# Fitting a nanobody to a Streptomyces DUF6233 protein

The surface this nanobody covers is mostly loop, with exposed phenylalanines, accessible backbone and a rim of charged side chains. It belongs to a DUF6233 domain-containing protein from an unclassified Streptomyces.

Target sequence: MSGSEPAMPSRLELLRFLRRYLLNELARVDGWIQQETLRDEGRRGAHLRATRAAERPWWLHHEDGKPVRLHASGCFFISRHDTGGACTRREALEALAQGAEACSGCRPDTDLGVE

Starting nanobody: QVQLQESGGGLVQAGGSLRLSCAASGSSFSILGAGWYRQAPGKEREQVAGIRDYDDTNYADSVKGRFTISRDNDTVYLQMNSLKPEDTAVYYCAADLPSKYTKSPGGIYWGQGTQVTVSS

Folding the sequences together gives this model.
């Protein structure tokens, strides 16, 4: 009985090799999908932050619980130690009506159209 | 009343440097913060740099890395390096004073301005 075999791999060996190759390629694609998913989540987060900032383009400084000065968001006279927060156009107008002062550096009153 | 006076403006070639100074006159008030603003002809005034306390600084994106704001007591400086023709403007100093020393809205005091011209 001859024990010689062809030099060629069996069909089963070839199919097992192909399966390993495809699994490796699938793993690469899964990695690319994960990277793109992270990029999409980052883009959505940035868009949501921009939308929320556009809704509150004003900043109110408070002293003793009262609004005392109104700024546009990003004004260089807003200290990191100031008590206050971002606000809407309606809240800005209400604060001015209550006697809060418009900052002359960023001129929120001009942007609001009240002077 | 408190008056702010800018100095150090002038004509300089592109790539050059200038140092602006701003001093309060007629008062011994301690300022809470200060800033530099600029206005080119036909444009709205824009904020350039601000400092609150001695180390809370902010800069416009267009000047970051080129301009440095600083203060020594009640004198405020703006060091302007690598100047470009686009930096040509009247530069104004502004200062925030403690509320107990102001009777008018806003509380920000302004200088008269100093011309900076950067030629190409």
């Amino acid at each position: 009985m001859s024990g010689s075999e062809p030099a060629m791999p069996s069909r089963l060996e070839l199919l097992r090799f192909l399966r390993r190759y495809l699994l490796n390629e699938l793993a690469r694609v899964d990695g690319w999908i994960q990277q793109e998913t992270l990029r999409d989540e980052g883009r959505r987060g940035a868009h949501l932050r921009a939308t929320r900032a556009a809704e509150r383009p004003w900043w109110l400084h408070h002293e003793d619980g009262k609004p005392v000065r109104l700024h546009a968001s990003g004004c260089f006279f807003i200290s990191r130690h100031d008590t206050g927060g971002a606000c809407t156009r309606r809240e800005a107008l209400e604060a001015l009506a209550q006697g809060a002062e418009a900052c002359s550096g960023c001129r929120p009153d001009t942007d609001l159209g009240v002077e | 009343q408190v008056q702010l006076q800018e100095s150090g403006g002038g004509l300089v070639q592109a790539g050059g440097s200038l140092r602006l100074s701003c001093a309060a006159s007629g008062s011994s008030f301690s300022i809470l913060g200060a800033g530099w603003y600029r206005q080119a002809p036909g444009k709205e005034r824009e904020q350039v740099a601000g400092i609150r306390d001695y180390d809370d600084t902010n800069y416009a994106d267009s000047v970051k890395g080129r301009f440095t704001i600083s203060r020594d007591n009640d004198t405020v400086y703006l060091q302007m390096n690598s100047l470009k023709p686009e930096d040509t403007a009247v530069y104004y100093c502004a200062a925030d004073l403690p509320s107990k020393y102001t009777k008018s809205p806003g509380g920000i005091y302004w200088g008269q301005g100093t011309q900076v011209t950067v030629s190409s």

All structures and binding outcomes here are computed, not measured. Numbering runs sequentially along each chain, without an antibody scheme, and residues are the binder's unless assigned to the target.

At the start, Tyr37, Arg52, Ala94, Asp96 and Ile108 surround target Phe77, while Gln47 and Asn58 meet target Phe76. Asp96 forms a salt bridge with target Arg69, and Arg45 and Trp110 hydrogen-bond to target Ser104. Each mutant is built on the current lead, initially this design, and compared with it.

## 1. Ala34→Phe, Asp53→Thr, Asp56→Val and Asn58→Val

These replacements in CDR1 and CDR2 leave predicted binding essentially unchanged. Val56 gives up the salt bridge to target Arg80, Thr53 loses a faint contact with target His81, and Val58 still lies against target Phe76. Phe34 only grazes target Phe77, as alanine does. New CDR3 contacts with target Glu63, Val68 and Arg69 may offset the losses. The starting design stays.

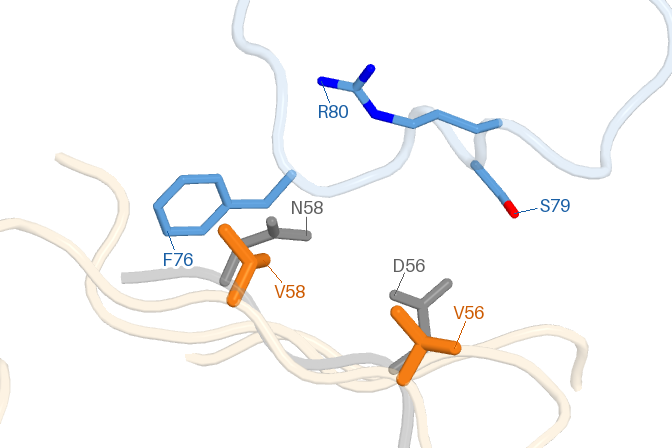
Asn58→Val and Asp56→Val near target Phe76, Ser79 and Arg80, with old side chains gray, new ones orange and target residues blue. Each close-up shows one of several predicted models, with close polar atoms joined by dashes; the text counts only contacts that most of the models share.

## 2. Gly33→Lys

Gly33→Lys in CDR1 is predicted to stabilize the complex. Glycine hardly reaches target Phe77, whereas lysine lies against it, hydrogen-bonds to its backbone and forms a salt bridge with target Asp82. A hydrocarbon stem with a positive tip seems well suited to an aromatic ring near an acid. Asp53 also gains a hydrogen bond to target Ser79, though it sits near the like charge of target Asp82. This mutant becomes the current lead.

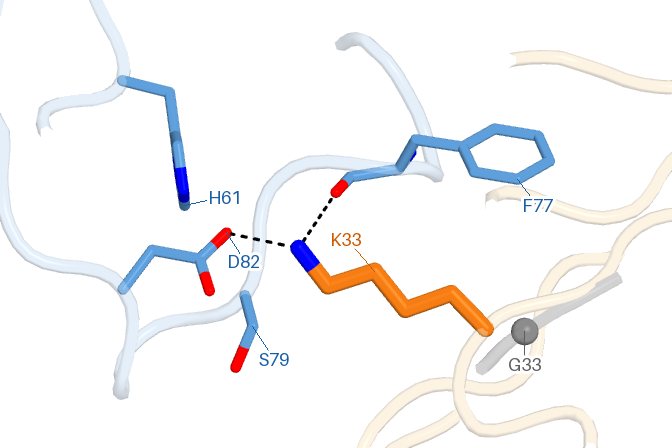
Gly33→Lys with target His61, Phe77, Ser79 and Asp82.

## 3. Tyr54→Glu

Computed binding holds level with Tyr54→Glu. This CDR2 position loses most of its contact with target His81, while Ile108 gains one with target Arg69. The ring's contribution may be small or compensated, and tyrosine stays.

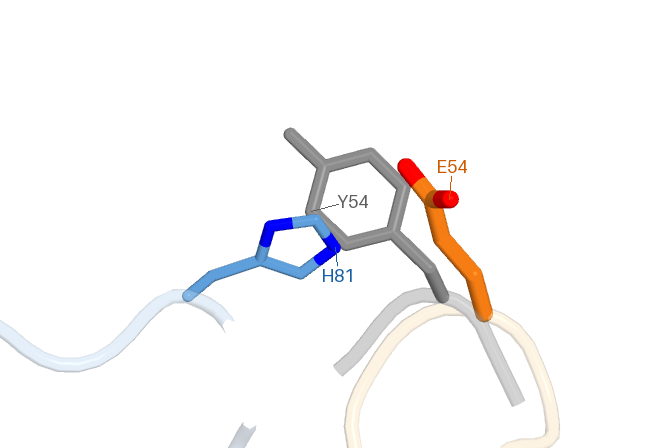
Tyr54→Glu beside target His81.

## 4. Gly35→Asp, Tyr54→Arg, Asn58→Gln and Ile108→Phe

The combination brings a large predicted loss and is dropped. In the current lead, Gly35 and Ile108 border target Phe77, while Tyr54 and Asn58 touch target His81 and Phe76, respectively. The mutant cannot be placed reliably, so its contacts are unknown. A buried charge or extra bulk beside target Phe77 is a plausible cause, but neither is isolated.

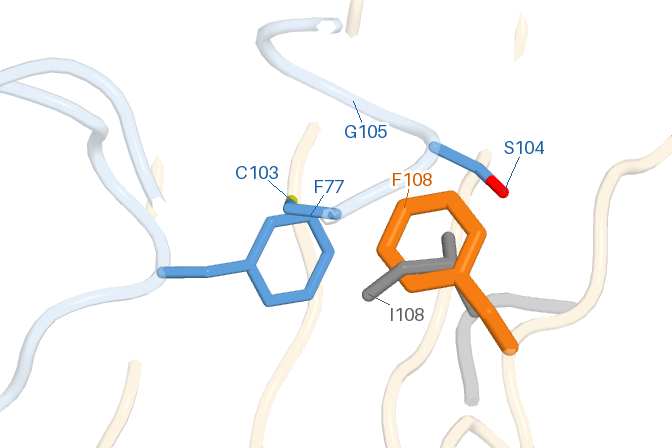
Ile108→Phe with target Phe77, Cys103, Ser104 and Gly105.

## 5. Arg52→Lys

Arg52→Lys is expected to leave affinity about the same. Lysine preserves this CDR2 residue's hydrogen bond to the backbone of target Ile78 and its contact with target Ser79. The bond to the backbone of target Phe76 disappears, apparently at little cost. Arginine is retained.

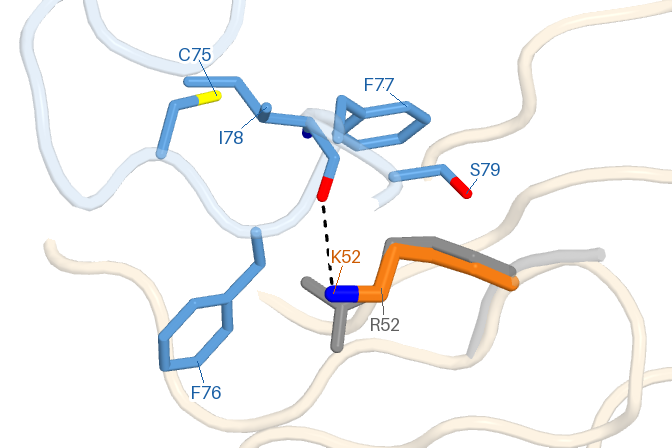
Arg52→Lys along target residues Cys75 to Ser79.

## 6. Lys33→Phe

Lys33→Phe is predicted to destabilize the complex severely. No dependable binding arrangement emerges, but a phenyl ring can supply neither lysine's hydrogen bond to the backbone of target Phe77 nor its salt bridge to target Asp82. Since glycine also lacks these and still docks, the rigid ring probably fits poorly as well. Lysine stays.

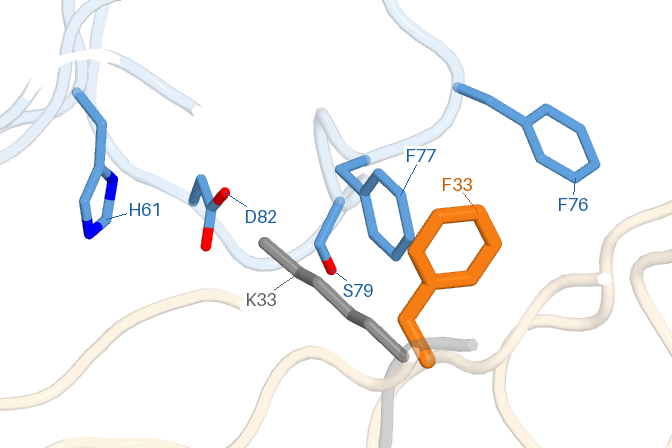
Lys33→Phe with target His61, Phe76, Phe77, Ser79 and Asp82.

## 7. Gly50→Lys, Asp53→Tyr, Tyr54→Glu and Gly106→Lys

Computed binding goes down sharply, and the mutant is discarded. Its position on the target is uncertain. Beforehand, Gly50 sits by target Phe76, Asp53 hydrogen-bonds to target Ser79, and the Gly106 backbone bonds to target Arg69 and Glu101. Lysines could crowd either glycine site, though the cause is unresolved. Tyr54→Glu, neutral alone, is the least likely culprit.

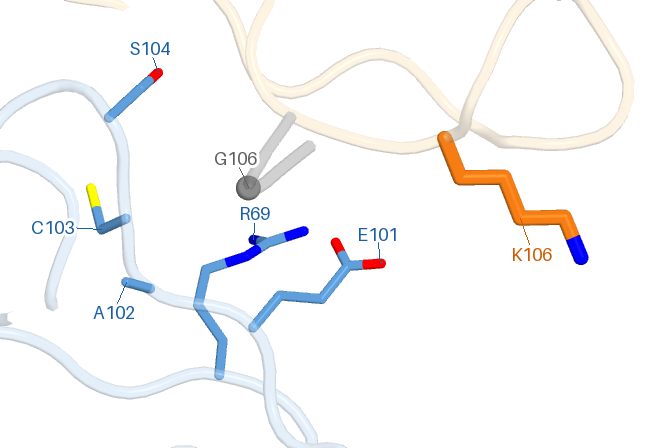
Gly106→Lys laid onto the earlier design's pose, near target Arg69 and Glu101 to Ser104.

## 8. Asn58→Pro

Asn58→Pro in CDR2 is expected to enhance affinity. Both residues rest against target Phe76, so the contacts alone do not explain the difference. Proline's nonpolar ring may suit the aromatic surface, or it may stiffen the backbone. Valine here brought no predicted gain amid the first mutant's other replacements, so hydrophobicity may not be enough. Pro58 is carried forward.

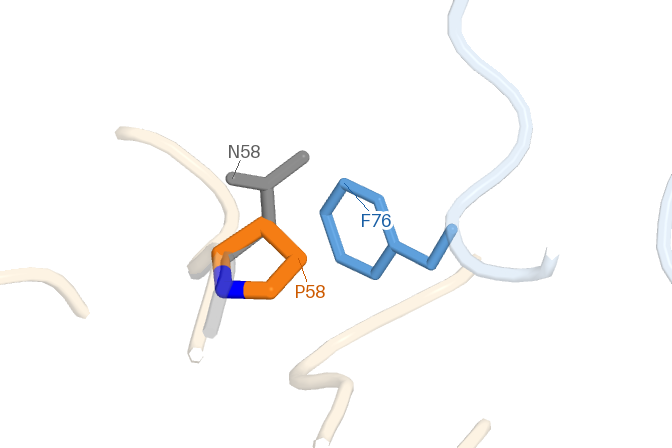
Asn58→Pro beside target Phe76.

## 9. Pro98→Arg

Predicted binding is unchanged by Pro98→Arg in CDR3. Proline has no lasting contact with the target, while arginine reaches target Glu63 to form a salt bridge. Such a pair at the rim may barely repay the cost of displacing water. Proline remains.

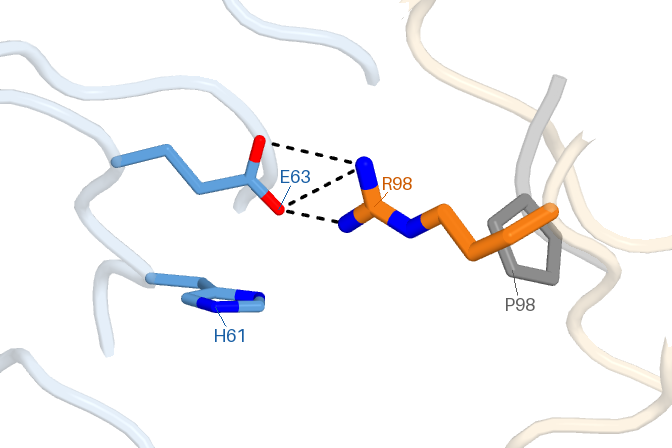
Pro98→Arg with target His61 and Glu63.

## 10. Lys33→Phe, Tyr54→Asn, Pro58→Trp and Gly107→Trp

Together these are expected to reduce affinity greatly, and none is kept. The mutant has no trustworthy docking geometry. It removes the proline at target Phe76 and the tyrosine at target His81, and adds bulk near target Arg69. Lys33→Phe alone already gave a large predicted loss, so the other replacements cannot be judged.

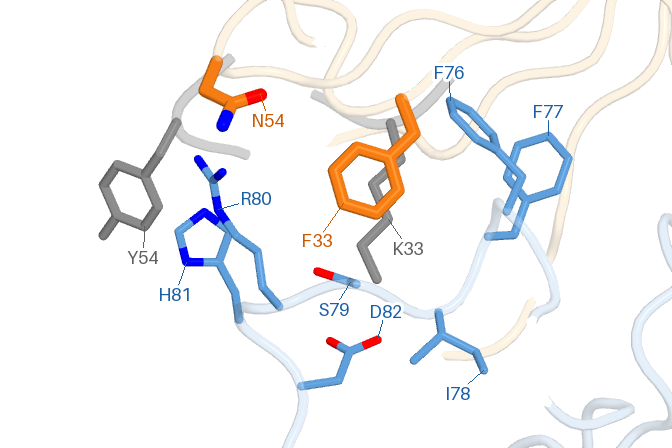
Lys33→Phe and Tyr54→Asn along target residues Phe76 to Asp82.

## 11. Gly50→Asp, Asp53→Tyr, Tyr59→Leu and Ala94→Ser

A large predicted loss follows, leaving the current lead in place. Gly50 and Tyr59 ordinarily skim target Phe76, Ala94 contacts target Phe77, and Asp53 hydrogen-bonds to target Ser79. The mutant's interface is too uncertain to read. As in mutant 7, a charge at position 50 accompanies Tyr53, which makes both suspect without separating them.

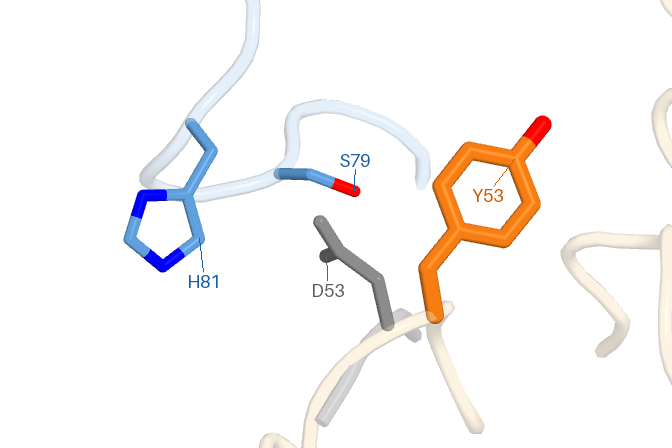
Asp53→Tyr laid onto the earlier design's pose, beside target Ser79 and His81.

## 12. Gly35→Ile, Asp53→Glu, Tyr54→Glu and Ala95→Val

Predicted binding is improved by this set. Where glycine scarcely meets target Phe77, Ile35 in CDR1 contacts both target phenylalanines, plausibly filling a hydrophobic gap. Glu53 keeps the hydrogen bond to target Ser79 and touches target His81, although it approaches the like charge of target Asp82. Glu54 exchanges contact with target His81 for a salt bridge to target Arg80, and Val95 remains marginal.

Elsewhere, Arg45 gains a hydrogen bond to the backbone of target Gly105, and Tyr37 leaves target Phe77. No single replacement can take the credit, and all four enter the current lead.

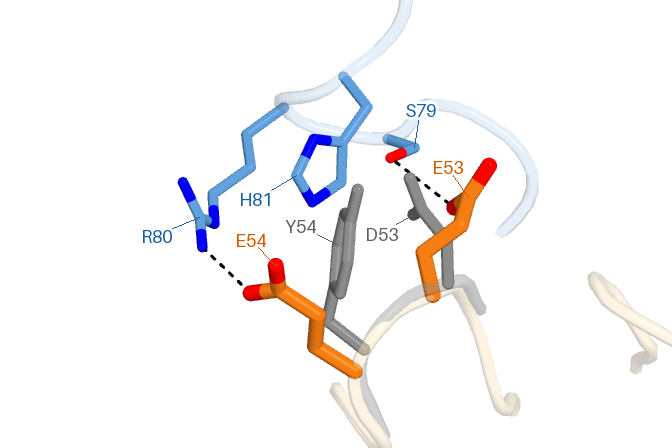
Asp53→Glu and Tyr54→Glu with target Ser79, Arg80 and His81.

## 13. Pro98→Arg

On this background, Pro98→Arg gives neither a predicted gain nor a loss. Arginine again makes the salt bridge to target Glu63 that proline cannot. Pro105 also meets that glutamate and Tyr37 returns to target Phe77, but Glu54 loses its bridge to target Arg80. These changes may cancel, and the replacement is not adopted.

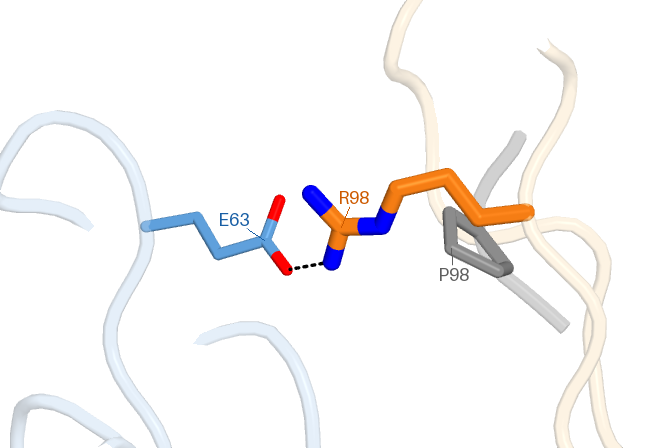
Pro98→Arg beside target Glu63.

## 14. Phe29→Ser

With Phe29→Ser, computed binding stays about where it was. Neither side chain at this CDR1 position engages the target consistently, which probably explains the tolerance. Phenylalanine is kept.

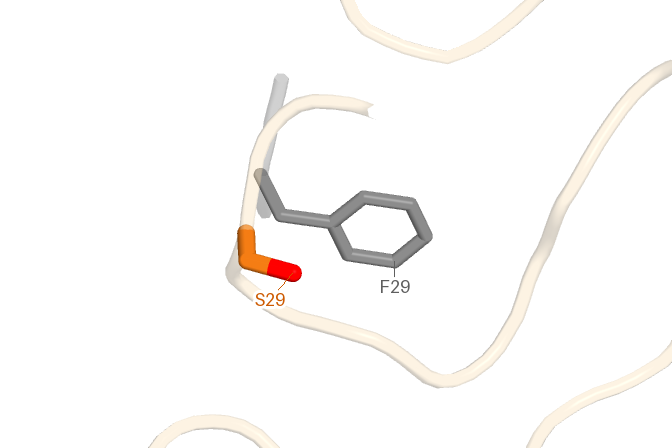
Phe29→Ser, with no target residue close enough to draw.

## 15. Leu97→Tyr

Leu97→Tyr has no appreciable effect on predicted binding. Although its CDR3 neighbor Asp96 is in the interface, neither leucine nor tyrosine holds a target contact, so the ring and hydroxyl seem to find no partner. Leucine stays.

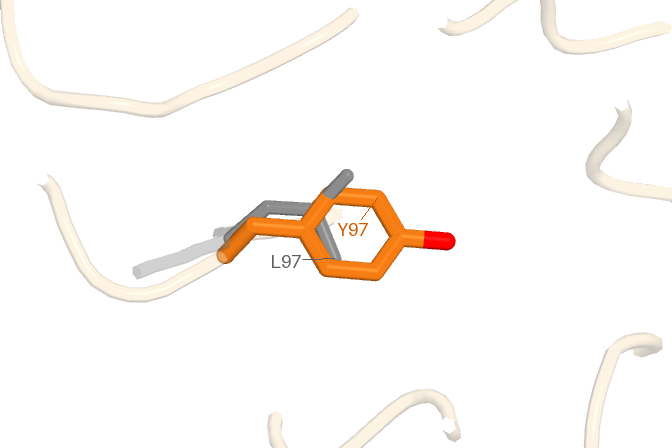
Leu97→Tyr, with no target residue within drawing range.

## 16. Ala94→Arg

Ala94→Arg, at the base of CDR3, is predicted to destabilize the complex strongly. Alanine fits against target Phe77, whereas arginine only brushes target Phe77, Ser104 and Gly105. The binder shifts, breaking the Arg45 hydrogen bonds to the target backbone and the Glu54 bridge to target Arg80. There appears to be no room for a long, charged side chain, and alanine is retained.

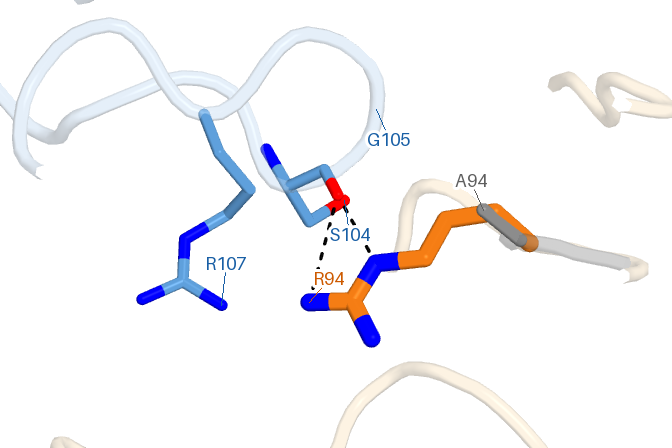
Ala94→Arg with the old binder laid onto the new pose, near target Ser104, Gly105 and Arg107.

## 17. Gly106→Met

Expected affinity is much the same after Gly106→Met. In the current lead, this CDR3 glycine only skirts target Arg69 and Glu101. Methionine adds a glancing contact with target Glu63, and probably finds little to bury itself against on this charged rim. Glycine remains.

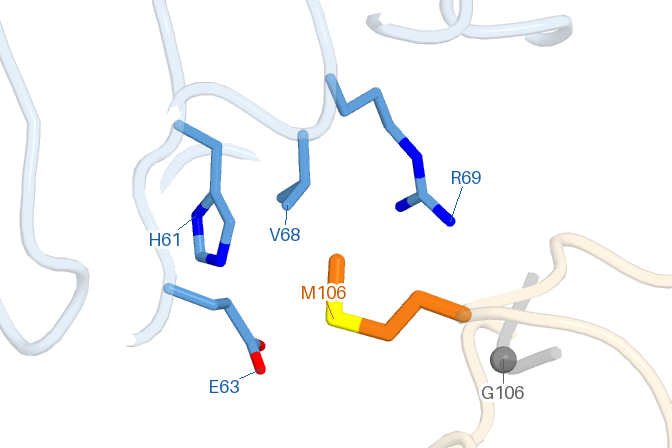
Gly106→Met with target His61, Glu63, Val68 and Arg69.

## 18. Ser30→Arg, Ile35→Gly, Arg52→Lys and Asp96→Glu

Computed binding goes down with these replacements, and they are set aside. Position 30 stays out of contact, Glu96 preserves the bridge to target Arg69, and Lys52 loses the bond to the backbone of target Phe76, as it did harmlessly before. Gly35 surrenders isoleucine's packing against target Phe76 and Phe77. That is the likeliest cause, though it is not isolated, and Ile108 also loses contact with target Arg69.

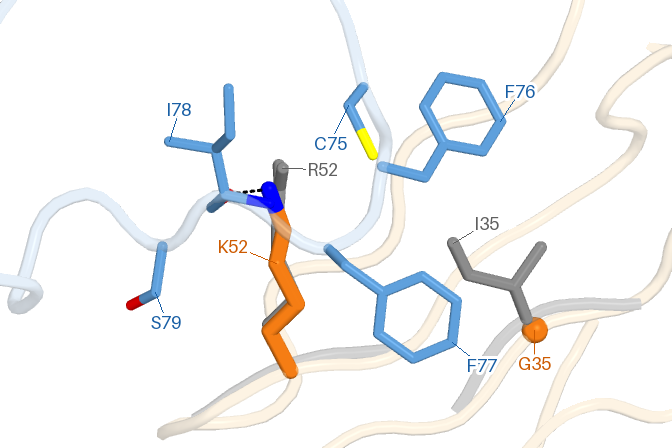
Arg52→Lys and Ile35→Gly along target residues Cys75 to Ser79.

## What this target wants from a binder

The best design is mutant 12, which carries Gly33→Lys, Gly35→Ile, Asp53→Glu, Tyr54→Glu, Asn58→Pro and Ala95→Val. Its predicted binding is greatly improved over the start, and its interface is modelled with moderate confidence.

Final nanobody: QVQLQESGGGLVQAGGSLRLSCAASGSSFSILKAIWYRQAPGKEREQVAGIREEDDTPYADSVKGRFTISRDNDTVYLQMNSLKPEDTAVYYCAVDLPSKYTKSPGGIYWGQGTQVTVSS

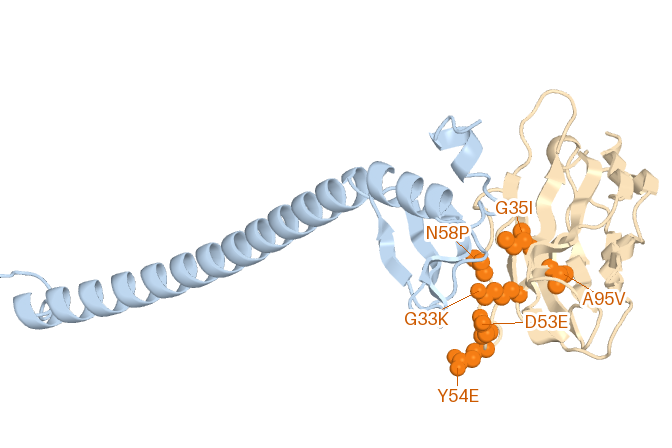
The final complex, with the target pale blue, the binder pale orange and side chains that differ from the start as orange spheres.

The predictions favor a close, nonpolar fit around target Phe76 and Phe77, supplied by Ile35, Pro58, Ile108 and a small Ala94. They also favor lysine at position 33, which reaches both the backbone of target Phe77 and the charge of target Asp82. Only Lys33 and Pro58 show predicted gains as single replacements.

Around that core, the modelled interface uses hydrogen-bond donors at Arg45, Gln47, Arg52 and Trp110, with lysine tolerated at 52. Acids at 53, 54 and 96 meet target Ser79, Arg80 and Arg69, respectively. The replacements tried at 29, 97, 98 and 106 offer little, even when they add a salt bridge. The predictions argue against phenylalanine at 33 and arginine at 94 and, less certainly, against charges at 35 or 50 and tyrosine at 53.